A lone leucine sits amid the lysines and glutamates of the helical site targeted here, offering a nonpolar foothold on a highly charged surface. It belongs to large ribosomal subunit protein bL9 from Spirochaetota.

Target sequence: MSNVKIILKKDVNNLGEEGDVKVVKSGYARNFLFPKGLAVDYSLQNRNIFERQQAFIEKKKLEKKDNAKQLKEKIEALKLSVTVSAGDKGRLYGTVTSTQVADELTKSGFNIDRKKIELKEHIKFVGNYKINIHLYQDIYSTLDLSVLAKVEEKKEDQRPRRKKKFERRYEENEQVEENTEA

The starting minibinder had 74 residues: SEEEEMQELMNFFFQIQSLFIKLARKLMDSEEFFDNSEDRRMLLRAFDEFLKFQEEFDEYMRERFGEEYEEELQ

A model of the two together, with the target as the first chain:
Amino acid sequence: MSNVKIILKKDVNNLGEEGDVKVVKSGYARNFLFPKGLAVDYSLQNRNIFERQQAFIEKKKLEKKDNAKQLKEKIEALKLSVTVSAGDKGRLYGTVTSTQVADELTKSGFNIDRKKIELKEHIKFVGNYKINIHLYQDIYSTLDLSVLAKVEEKKEDQRPRRKKKFERRYEENEQVEENTEA
Amino acid sequence: SEEEEMQELMNFFFQIQSLFIKLARKLMDSEEFFDNSEDRRMLLRAFDEFLKFQEEFDEYMRERFGEEYEEELQ
Repeated sequence: MSNVKIILKKDVNNLGEEGDVKVVKSGYARNFLFPKGLAVDYSLQNRNIFERQQAFIEKKKLEKKDNAKQLKEKIEALKLSVTVSAGDKGRLYGTVTSTQVADELTKSGFNIDRKKIELKEHIKFVGNYKINIHLYQDIYSTLDLSVLAKVEEKKEDQRPRRKKKFERRYEENEQVEENTEA
Repeated sequence: SEEEEMQELMNFFFQIQSLFIKLARKLMDSEEFFDNSEDRRMLLRAFDEFLKFQEEFDEYMRERFGEEYEEELQ
């Protein structure tokens, strides 16, 4: 039942981030963490090396948090809409997917992994929704999403538009008398 | 001894770094501090200055203690 104190050299799922000091089973460290270069033992020498790097590691973590907070503020100021096919009383013929939301975010200048978009499967009607997006660690953003019915189900006026026909032709085609077959 | 003085200087520097990081983490856990972008930027600047100090401290230690200092960092 021996435990060992280790320093993580890389992020390890379900254990921690680079730079974390953890206590783990000695077998886990010896047979998995150490051989794969994911951690080192908490020896005096490794502690000295680790502590010398710790301020730099903490600065990197602060930068990631600052960037996530700035992104959160930009996303929460955004008004995003998707237009989908709907029937009577605004019922959708399908559902809004995280891929559709990610695509609309990309059009607005935000590259967000669709896996970070927490979309409920309850969007069956047009309306306004709040969508949760995971940015970093415990930082989440709330996106305001408007789901709209296709407006084009109402016919656009089909009357001819006289002022946009053919005016351009008079000015470009004055070279028509160049129809010599040379 | 020279070795004892080297160890004391290293120990004091690591204590300062430890306290600085503890302070930074405490500030970042505060909602009031974290919500203020100017405060976050101030802390990033403080880290920049601390890293400069660390570099200068390392240069001093190498110049004064030479190979003995480098062996402690191995």

All structures and outcomes described here were predicted, and none was measured in an experiment. A script made several replacements at a time in the binder, always working from the best design so far.

The first design combined Q17->E, F47->D and Q74->E. Binder Q17 had hydrogen-bonded to the backbone of target E51, and the Q74 backbone to target Q45. F47, on helix 3, had rested against target A55, E58, K59 and that leucine, L62. The calculation strongly disfavored the design and found no reliable pose. Putting a short, charged side chain in the ring's place, near acidic E58, was probably costly.

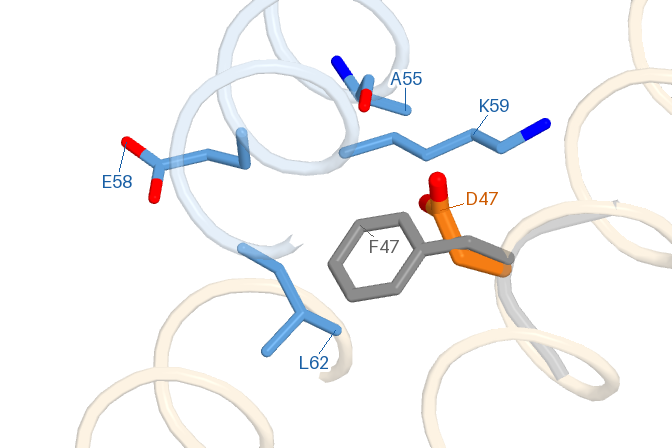
F47->D beside target A55, E58, K59 and L62, with the old side chain gray, the new one orange and target residues blue. Here and below, any dashes link polar atoms that lie close in one sampled model; the description keeps to bonds found in a majority of the models.

Next came F14->L, Q17->W, F47->Q and L51->Q. F14 and Q17, on helix 1, had met target E51, while L51 had lain near F47, against target A55 and F56. The predicted effect was strongly negative, leaving the binder's placement uncertain. Two polar glutamines may have been poor substitutes in a nonpolar patch.

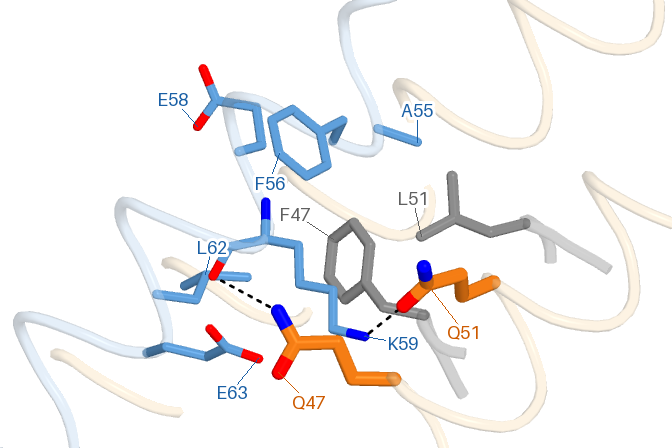
F47->Q and L51->Q near target A55, F56, K59 and L62.

Another design tried R40->K, F47->M, D58->L and R62->K. On either side of F47, R40 had formed a salt bridge with target D66, and D58 with target R52, whose charge lay close to binder R62. This set was computed to be highly unfavorable. No dependable pose emerged, but losing the ring and disturbing the salt bridges could both have mattered.

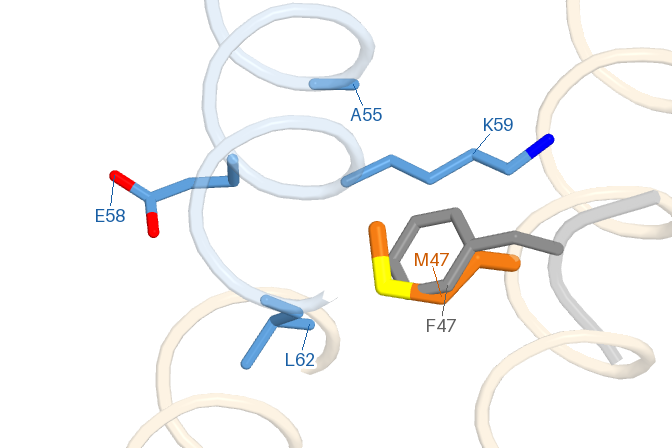
F47->M beside target A55, E58, K59 and L62.

I21->V, R40->E and F47->I followed, again changing the partners of target D66 and L62, plus a helix 1 isoleucine that had touched target Q54 and E58. They were expected to reduce affinity sharply, and the complex could not be modelled with confidence. Repulsion between the new glutamate and target D66 was one possible cause.

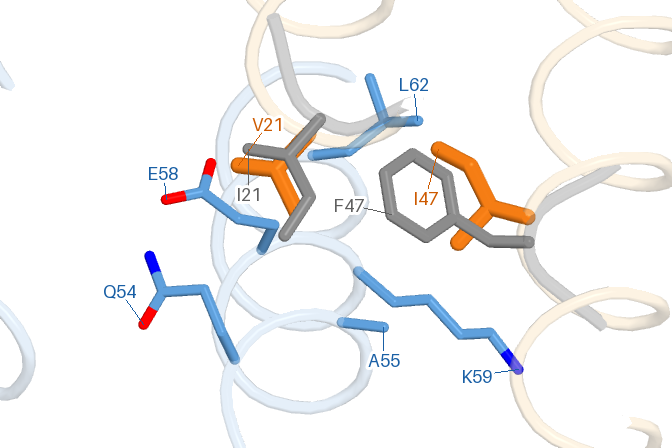
F47->I and I21->V near target Q54, A55, E58 and L62.

The next replacements were F14->A, R25->E, R40->L and L73->M. F14 and L73 had leaned on target E51 and R52, and the arginines had paired with target E58 and D66. The predicted effect was large and negative, with no clear pose. Keeping F47 was not enough, perhaps because two target acids lost their partners.

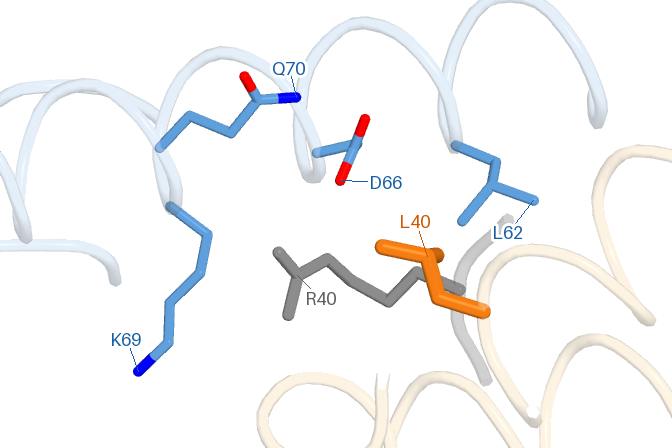
R40->L near target L62, D66, K69 and Q70.

Then came I21->H, R40->W and E72->L. I21 had touched target Q54 and E58, R40 had lain along target D66 and K69, and E72 had no lasting contact. The calculation heavily disfavored this design and could not place it reliably. Tryptophan's bulk and lack of charge may have suited D66 poorly.

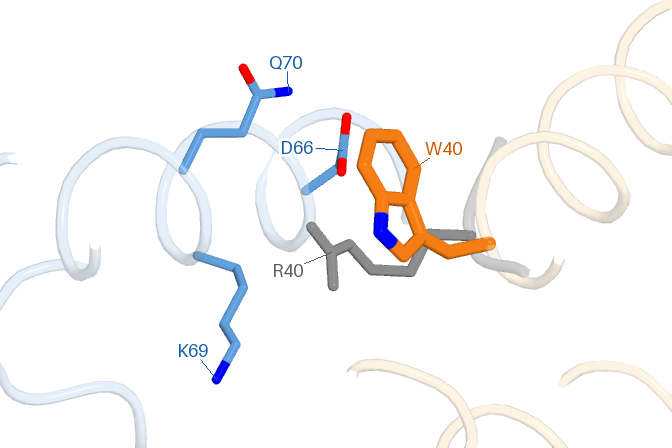
R40->W beside target D66, K69 and Q70.

L9->E, F14->R, Q17->R and F34->M were tried together. L9 had no steady partner, F14 and Q17 had met target E51, and F34, on helix 2, had touched target K65, K69 and I139. The set was expected to enhance affinity, and all four replacements entered the best design so far. Both arginines formed salt bridges with E51, R17 keeping the backbone hydrogen bond, while M34 settled against target L62 and K65. Charge pairing plausibly helped, though no replacement was tested alone.

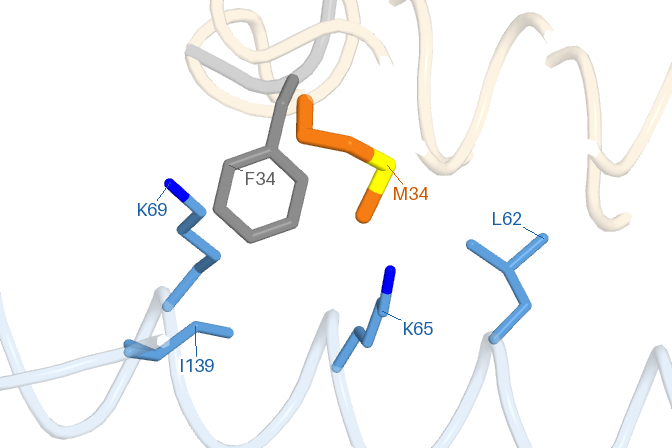
F34->M with target L62, K65, K69 and I139.

On that base came R17->M, M28->I, L44->Y and F47->S. R17 had paired with target E51, and the other three had surrounded target L62. The result was computed to be very unfavorable, without a trustworthy pose. Small, polar serine probably could not cover the surface the ring had occupied.

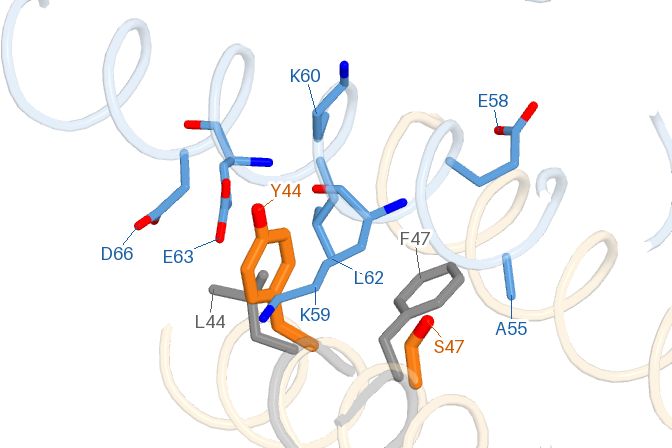
F47->S and L44->Y near target A55, K59, L62 and E63.

The following design carried D35->H, F47->W, Q54->E and D58->E. D35 had paired with target K69, F47 had reached target L62, and binder Q54 and D58 had engaged target R52. It was strongly disfavored by the calculation. W47 hydrogen-bonded to the backbone of target A55 and lay against target E58 and K59, but missed L62. The K69 salt bridge disappeared and binder E54 only grazed R52, although binder E58 still paired with it. Losing the L62 and K69 contacts may explain the drop.

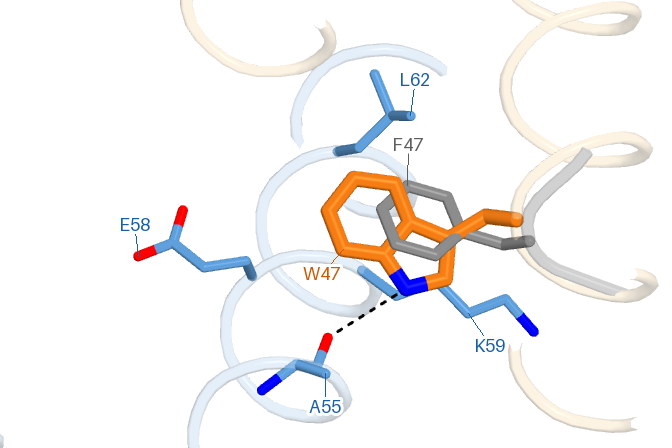
F47->W beside target A55, E58, K59 and L62.

R14->K, I21->P and L43->I changed residues that had touched, respectively, target E51, the target's Q54, A55 and E58 patch, and target L62. The predicted effect was steeply negative, and no convincing complex formed. Proline, which lacks a backbone hydrogen donor, probably disrupted helix 1.

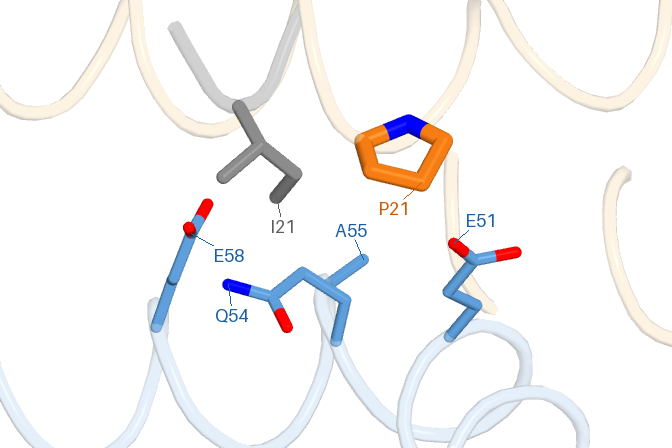
I21->P near target E51, Q54, A55 and E58.

M34->E, R40->K, F47->Y and L51->P came next. M34 and F47 had shared target L62, R40 had paired with target D66, and L51 had covered target A55 and F56. The design was expected to reduce affinity greatly, and its pose was unresolved. Proline within helix 3 was a likely culprit, so little could be concluded about the milder tyrosine or lysine.

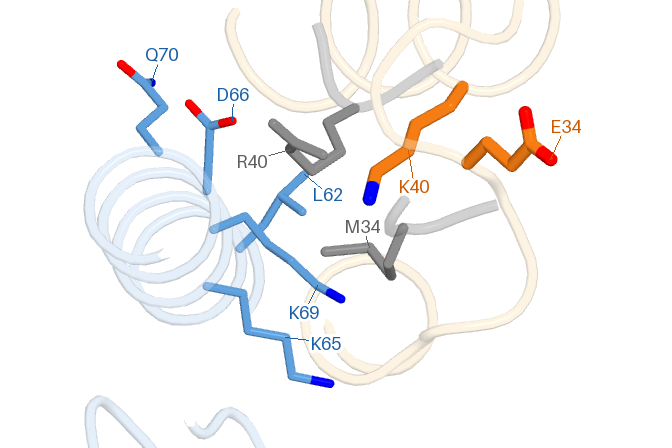
R40->K and M34->E near target L62, K65, D66 and K69.

Another set comprised M28->I, L43->I, F47->H and F50->S. The first three residues had contacted target L62, and F50 had touched target A55. It was computed to be far less favorable, with no reliable placement. Histidine and serine likely thinned the nonpolar face.

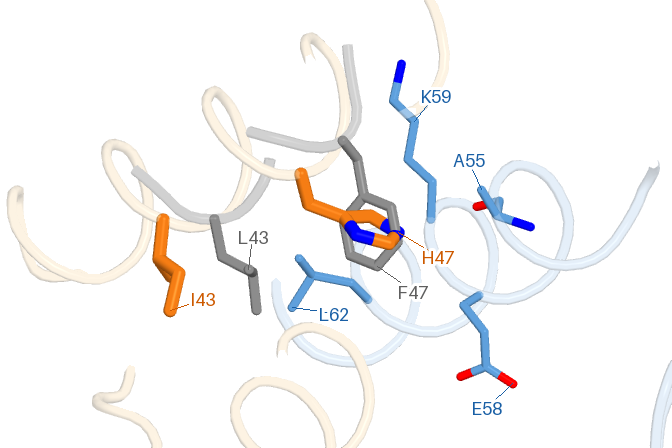
F47->H and L43->I near target A55, E58, K59 and L62.

R17->Y, L44->I and F50->L altered contacts with target E51, with K59 and L62, and with A55, respectively. The predicted effect was roughly neutral, and the replacements were not kept. Y17 lay along target R52, Q54 and A55, hydrogen-bonding to their backbone, and I44 touched target L62 and E63. L50 only brushed A55, and binder R14 lost its salt bridge. Gains and losses may have cancelled.

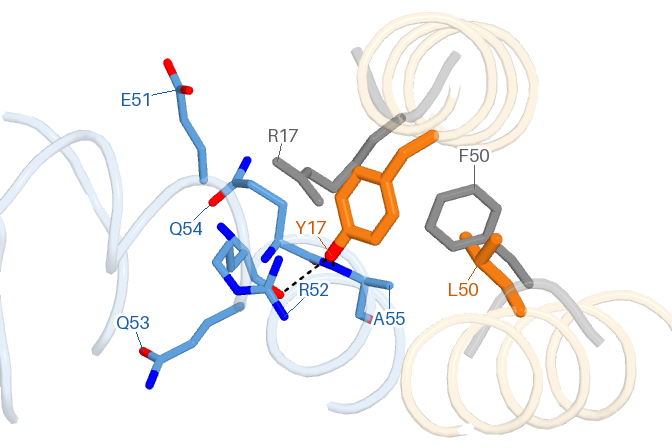
R17->Y and F50->L along target E51 through A55.

The next design held M34->E, R41->K, L44->V and L73->Y. M34 and L44 had flanked target L62, R41 had grazed target D66 and Q70, and L73 had rested on target R52. The calculation disfavored it. E34 paired with target K65 and K69, but binder D35 lost its own bridge to K69. V44 retained only L62, K41 had no stable contact, and Y73 hardly reached the target. The new charge pairs apparently did not repay the lost contacts.

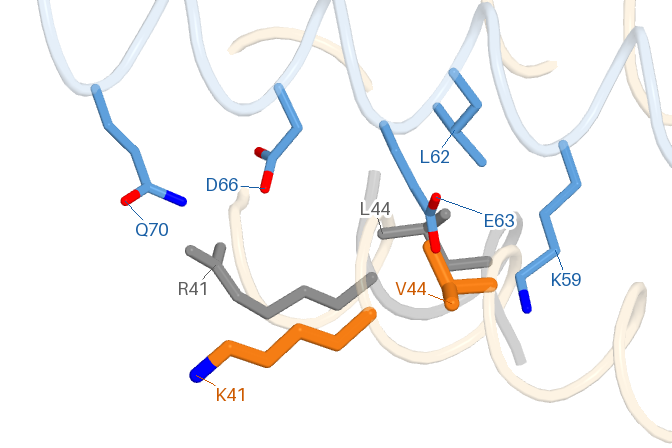
L44->V and R41->K near target K59, L62, D66 and Q70.

I21->V, K52->E and Q54->E were then combined. I21 had touched target Q54, A55 and E58, K52 had no regular partner, and binder Q54 had hydrogen-bonded to the backbone of target R52. The calculation favored this design, and all three replacements were kept. V21 held on to target Q54 and A55, while the glutamates made little contact. Binder R17 and L73 gained contacts with target R52, and binder R62 no longer crowded its charge, although R17 and D58 lost their salt bridges. These mixed changes did not clearly explain the gain.

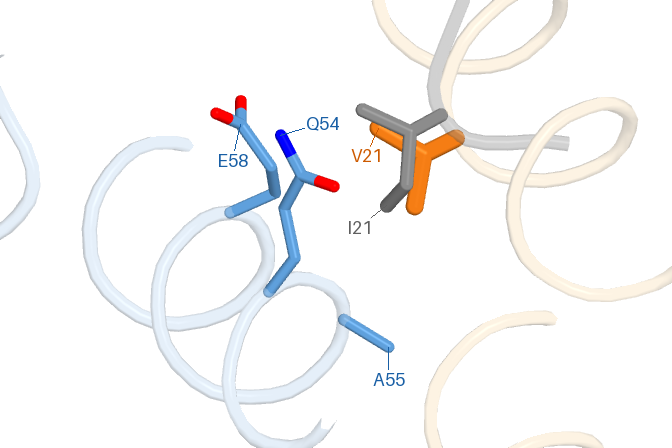
I21->V beside target Q54, A55 and E58.

That design was the best overall, computed to be far more favorable than the start and with a confidently predicted interface. It carried L9->E, F14->R, Q17->R, I21->V, F34->M, K52->E and Q54->E.

Its sequence: SEEEEMQEEMNFFRQIRSLFVKLARKLMDSEEFMDNSEDRRMLLRAFDEFLEFEEEFDEYMRERFGEEYEEELQ

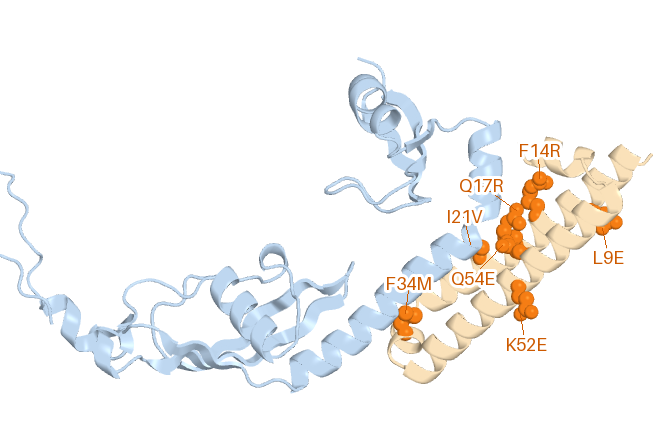
The final complex, with the target pale blue, the binder pale orange and side chains that differ from the start as orange spheres.

Against this target, the predictions favored a nonpolar core bordered by complementary charges. Binder M28, M34, L43, L44 and F47 enclosed target L62, while V21, F47, F50 and L51 covered target A55. Phenylalanine looked the safest choice at binder position 47 and arginine at 40: every design replacing either fared far worse, although always with other changes present.

Around the core, the favored binder offered arginines at 14 and 17 to target E51, at 25 to target E58 and at 40 to target D66, with aspartates at 35 and 48 for target K69 and K59. The predictions argued against small or polar side chains in the core, removing or reversing the charges facing the target's acids, and proline within the contacting helices.